Q: The target is archaeal protein translation factor SUI1 homolog: MAEDLFGLPGETDVFEEIAKSEQKIKVTTATRRYGKKITVVQGFDKHVDVKGVCKQLKQELACGGTVKGDTIELQGDHQKKIKPILVRLGFSESAITD

The starting nanobody is: ELQLVESGGGLVQAGGSLTVSCAASGDISSYLILGWSRQAPGKERELVAEISRNFRTRYADTVKGRFTISRDNAKNTLYLQMNSLKPEDTAMYYCAALKRVPGGRLIHWGQGTQVTVSG

Predicted starting complex, target first:
Amino acid sequence: MAEDLFGLPGETDVFEEIAKSEQKIKVTTATRRYGKKITVVQGFDKHVDVKGVCKQLKQELACGGTVKGDTIELQGDHQKKIKPILVRLGFSESAITD
Amino acid sequence: ELQLVESGGGLVQAGGSLTVSCAASGDISSYLILGWSRQAPGKERELVAEISRNFRTRYADTVKGRFTISRDNAKNTLYLQMNSLKPEDTAMYYCAALKRVPGGRLIHWGQGTQVTVSG
Repeated sequence: MAEDLFGLPGETDVFEEIAKSEQKIKVTTATRRYGKKITVVQGFDKHVDVKGVCKQLKQELACGGTVKGDTIELQGDHQKKIKPILVRLGFSESAITD
Repeated sequence: ELQLVESGGGLVQAGGSLTVSCAASGDISSYLILGWSRQAPGKERELVAEISRNFRTRYADTVKGRFTISRDNAKNTLYLQMNSLKPEDTAMYYCAALKRVPGGRLIHWGQGTQVTVSG
């Protein structure tokens, strides 16, 4: 029985949506011009504010980065650090491939 | 106790844009859901938009495509960007933060900021 988490009737339980996310988030590294390493995070659902996720990652990792469509590109090799941050944000660990 | 203070409301012409903000007195990053509701005079409070801890968004049908919710955990601030405003968007806008507690849910509400759309 779905209920509004802010007291409004008929709303979907957002906790279940978080836990049941169908996202298949993929964390990889790539090499760009001049040998620079980047970390690529992709596979977010269209309802995710990917710009917000990118900003969060940049702040926590103290790095530059940008959003291209639904893909996050971060300066540097942060592949091992991404999954713990995303899990703390509530993404399912099983939905993240690194 | 978490305190929420809305700001940025005001008078705007139909078709215009406005951003309202909600400043939190503490860390919002652990709250499962942040959201905006609104209440027009003589009407029931209605959900406008919500954003989860992992940045998933959900919107009322009446605002989809026109409003964008976002959160900045480092600044403990929630935003609602409102575009293509209509007179029916006129309401007091309240931010809210929800977390689970033993035995239920705890919801913090702000005092609201008035948005008036003329024209």

Where do they meet?

A: The site includes target helix residues V14, F15, I18, V53, Q56 and L89, and loop residues such as L5, F6, D45, H47 and D49. Numbering is sequential along each chain, with no antibody scheme. All structures and outcomes here are computed, not measured.

Q: What does the binder substitution R58K do?

A: R58, in CDR2, grazes target E17. With lysine, predicted affinity is essentially unchanged, so the start remains the running best. K58 keeps the positive charge but makes no lasting contact.

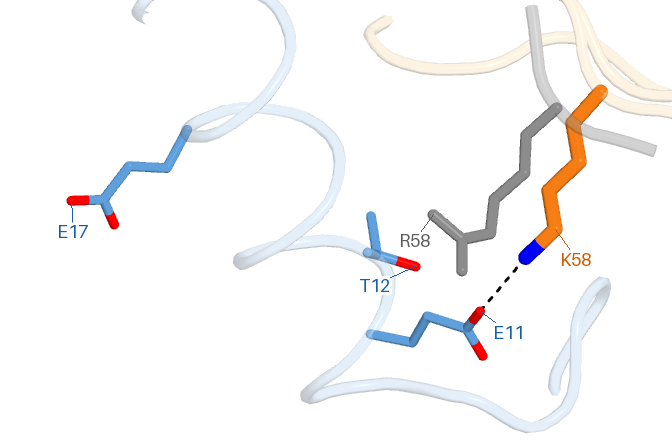
R58K near target E11, T12 and E17, with the old side chain gray, the new one orange and target residues blue. In every panel, a dashed line is a polar contact in that particular model; the discussion ignores those that don't recur across predictions.

Q: And S52V?

A: S52, also in CDR2, has no consistent target partner. The modelled interface deteriorates sharply, and serine stays. The variant cannot be placed reliably; perhaps branched valine needs more room than is available.

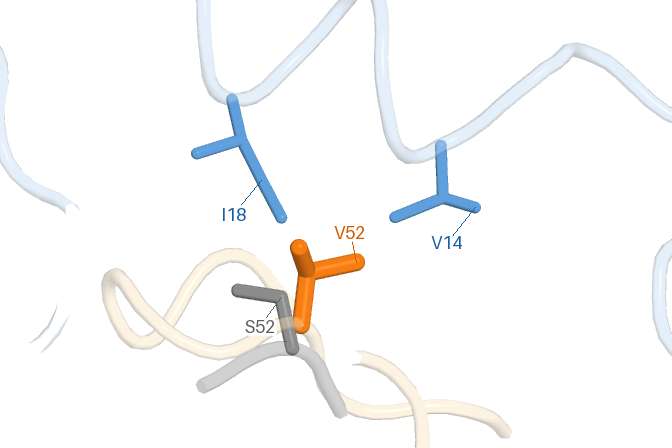
S52V overlaid on the earlier pose, with target V14 and I18.

Q: What about I107V in CDR3?

A: I107 brushes target L5. The substitution is computed to be neutral and is dropped. Valine skims target E3, while binder N54 gains packing against target L89, without evident benefit.

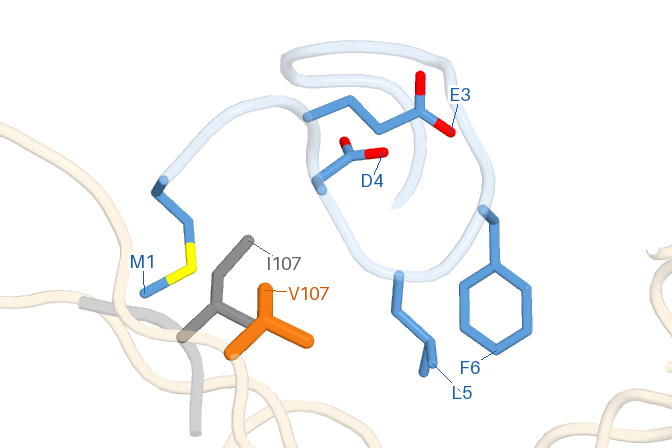
I107V beside target E3, L5 and F6.

Q: How does F55M fare?

A: F55, in CDR2, pairs its backbone with that of target D49 and rests against G52, V53, Q56 and L89. Predicted affinity falls steeply, so phenylalanine remains. No dependable pose emerges; flexible methionine may fill this patch less well than an aromatic ring.

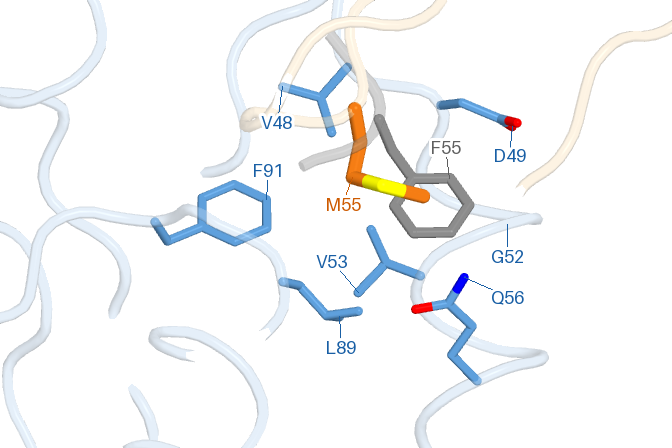
F55M among target D49, G52, V53, Q56 and L89.

Q: What happens with R105Y?

A: R105, in CDR3, lightly contacts target E3 and D13. Tyrosine underperforms in silico and is rejected. The variant's placement is uncertain, but losing a positive charge near those acids could be the cost.

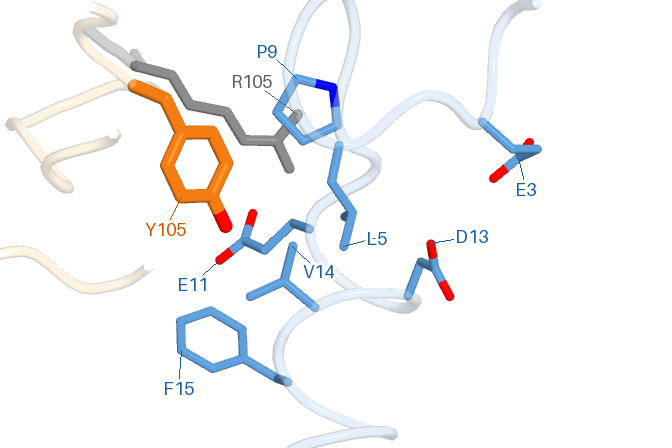
R105Y near target E3, L5 and D13.

Q: And S52A?

A: The serine, again, lacks a stable target contact. Predicted affinity rises greatly, making this the running best. A52 just reaches target F15 and A19, while binder R56 gains packing against target H47, and binder L98 against target F6. Given the valine result, a small, nonpolar side chain may let its neighbors settle closer.

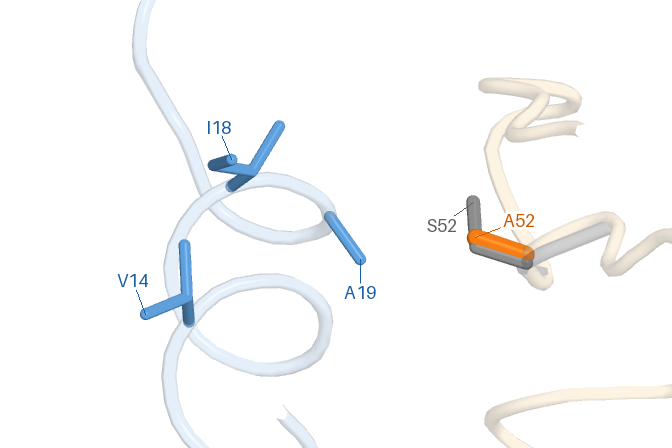
S52A with target V14, I18 and A19.

Q: What does L32D do on that background?

A: L32, in CDR1, lies against target E16 here. Predicted affinity holds level, and leucine stays. D32 meets target F15, but binder R53 loses its hydrogen bond to the target L89 backbone, possibly an even trade.

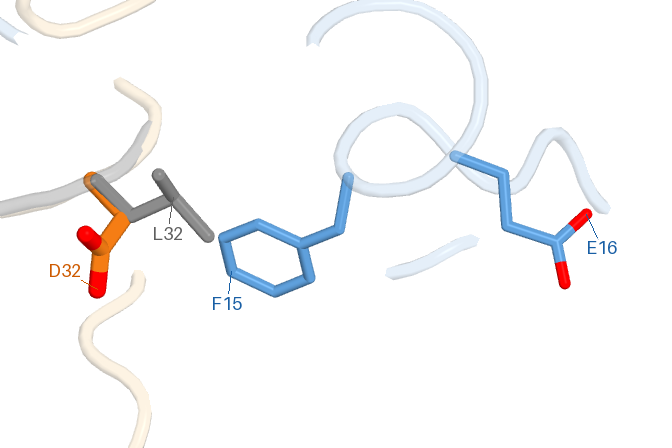
L32D beside target F15 and E16.

Q: And next door, I33L?

A: I33 sits against target L5, F6 and F15. The two designs perform alike in silico, so isoleucine is retained. Leucine keeps the L5 and F6 contacts without F15, suggesting some tolerance in hydrophobic shape.

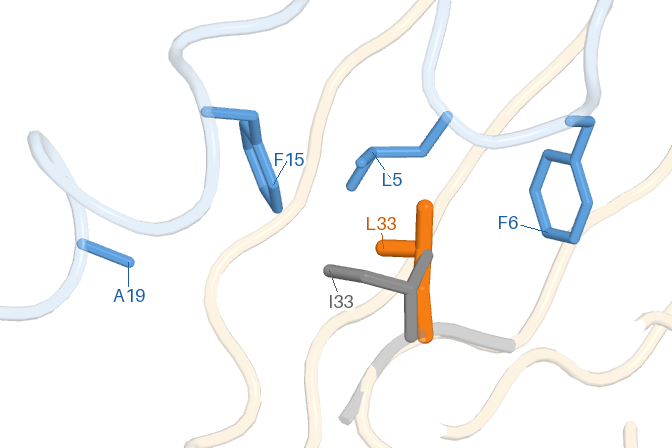
I33L with target L5, F6 and F15.

Q: How does the I107T round go?

A: I107 now leans on target F6. The modelled interface is about as good with threonine, which is not adopted. T107 only grazes target L5, so a large hydrophobic group seems dispensable here.

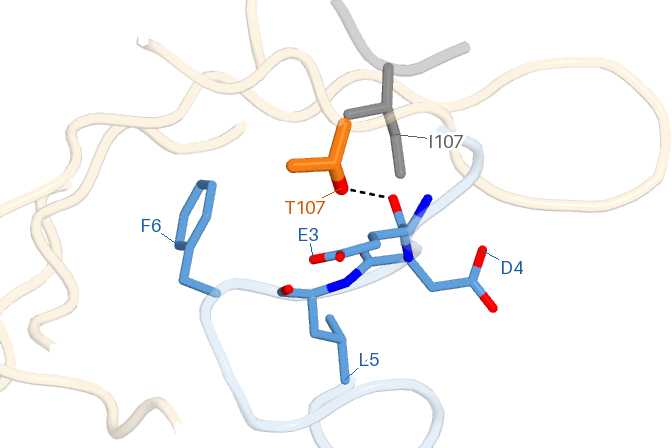
I107T near target L5 and F6.

Q: What about N54F?

A: N54, in CDR2, hydrogen-bonds to the target A19 backbone, pairs backbones with L89 and nestles against G90 and F91. The substitution is computed to be strongly unfavorable and is discarded. No trustworthy pose results; a ring may be too bulky so close to the target's main chain.

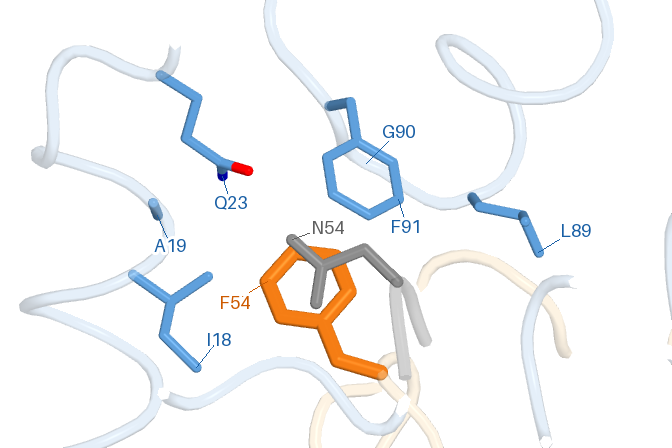
N54F among target A19, L89, G90 and F91.

Q: And R56Y?

A: R56, in CDR2, forms a salt bridge with target D45, hydrogen-bonds to S21 and contacts I18, D45 and H47. The modelled interface improves, and Y56 joins A52 in the running best. Tyrosine gives up the salt bridge and S21 bond but keeps the packing, adding target V48 and a hydrogen bond to H47. A ring with a polar tip probably suits this partly hydrophobic surface.

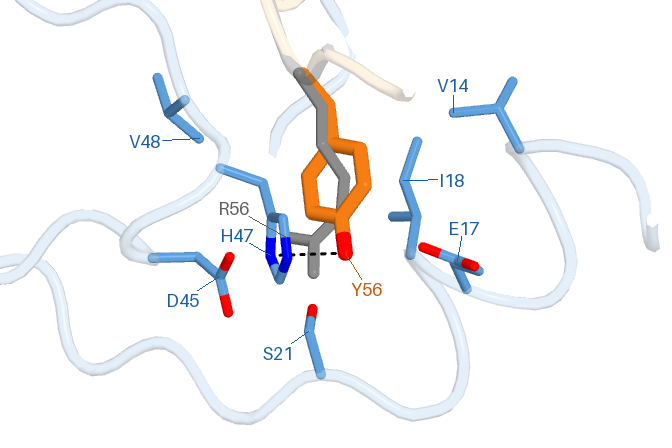
R56Y with target I18, S21, D45, H47 and V48.

Q: What does N54Y do?

A: N54 still pairs backbones with target L89 and touches L89, G90 and F91. Tyrosine underperforms badly in silico, so asparagine stays. The variant has no clear pose. Both aromatics fail here, with or without a hydroxyl, which points toward size or backbone geometry.

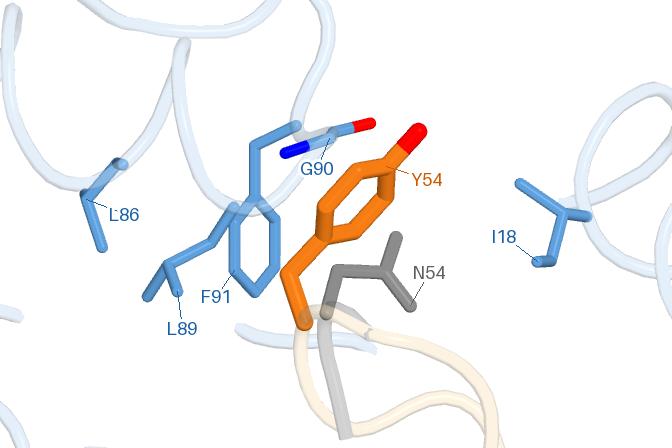
N54Y overlaid on the earlier pose, with target L89, G90 and F91.

Q: And Y56P?

A: Y56 covers target I18, D45, H47 and V48, hydrogen-bonding to H47. Predicted affinity falls sharply, and tyrosine is kept. The new contacts are unresolved, but proline removes the aromatic ring and hydroxyl and may distort CDR2.

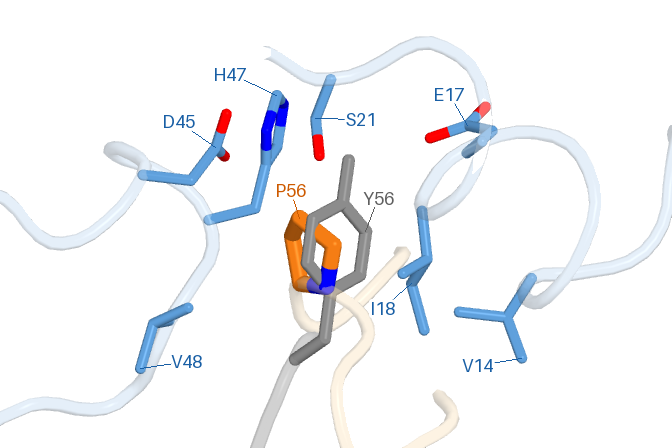
Y56P overlaid on the earlier pose, with target I18, D45, H47 and V48.

Q: What does L32D do with Y56 present?

A: In this design L32 has no persistent target contact. The substitution is computed to be favorable and enters the running best. D32 and binder R100 both gain contact with target F15, and binder Y56 adds a hydrogen bond to target E17, although binder L47 leaves target F6. The same substitution is neutral with R56, so its benefit apparently depends on Y56.

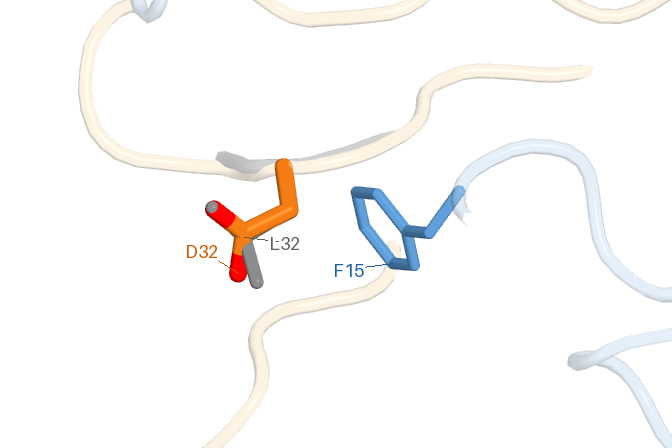
L32D beside target F15.

Q: How about F55L?

A: F55 retains its backbone bond to target D49 and presses against D49, G52, V53, Q56 and L89. The modelled interface deteriorates greatly, so the running best stands. Leucine keeps the backbone bond but packs only against G52 and V53, and binder N73 loses its hydrogen bond to target Q56. As with methionine, hydrophobicity seems insufficient without the ring's breadth.

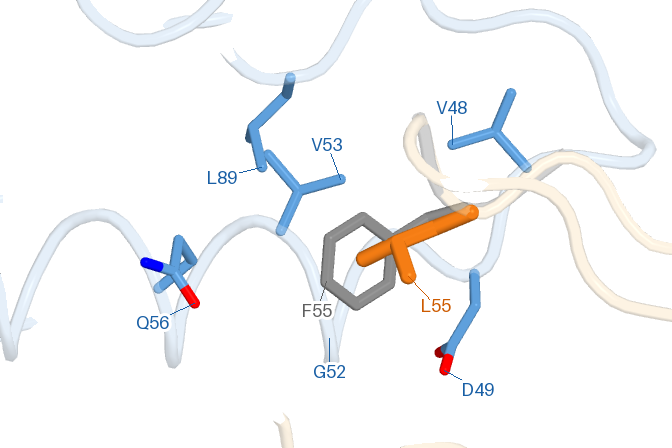
F55L among target D49, G52, V53, Q56 and L89.

Q: And I33V?

A: I33 now touches target F6, V14 and F15. Predicted affinity scarcely moves, and isoleucine stays. Valine reaches the same residues, so the extra carbon appears to add little.

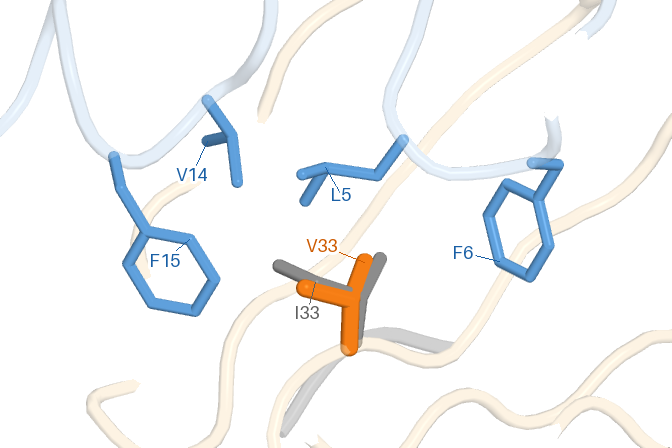
I33V with target F6, V14 and F15.

Q: Which design is best overall?

A: The one carrying L32D, S52A and R56Y, which far outperforms the start in silico and has a confidently predicted interface: ELQLVESGGGLVQAGGSLTVSCAASGDISSYDILGWSRQAPGKERELVAEIARNFYTRYADTVKGRFTISRDNAKNTLYLQMNSLKPEDTAMYYCAALKRVPGGRLIHWGQGTQVTVSG

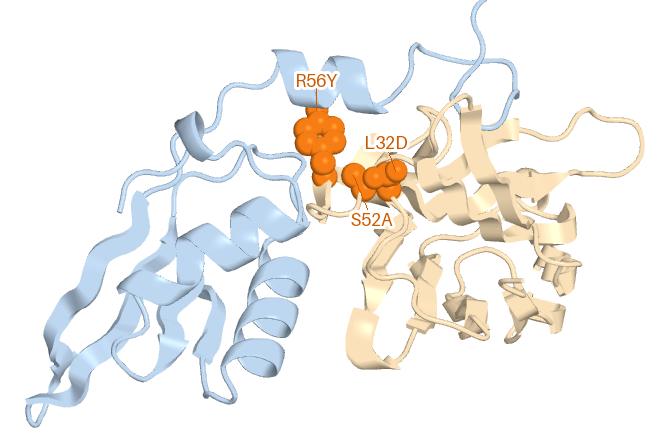
The final complex, target pale blue and binder pale orange, with the L32D, S52A and R56Y side chains as orange spheres.

Q: So what does this target want from a binder?

A: The predictions favor an interface built around CDR2: small alanine at 52, asparagine at 54 beside target G90 and F91, phenylalanine at 55 spanning target V53, Q56 and L89, and tyrosine at 56 hydrogen-bonding to target E17 and H47. Binder N54, F55 and T57 also pair backbones with target L89, D49 and H47, respectively.

Around target F6 and F15 the preferences are looser. Binder position 33 accepts isoleucine, leucine or valine, 107 tolerates valine or threonine, and aspartate helps at 32 once Y56 is present. The predictions argue against valine at 52, aromatics at 54, methionine or leucine at 55, proline at 56 and tyrosine in place of R105.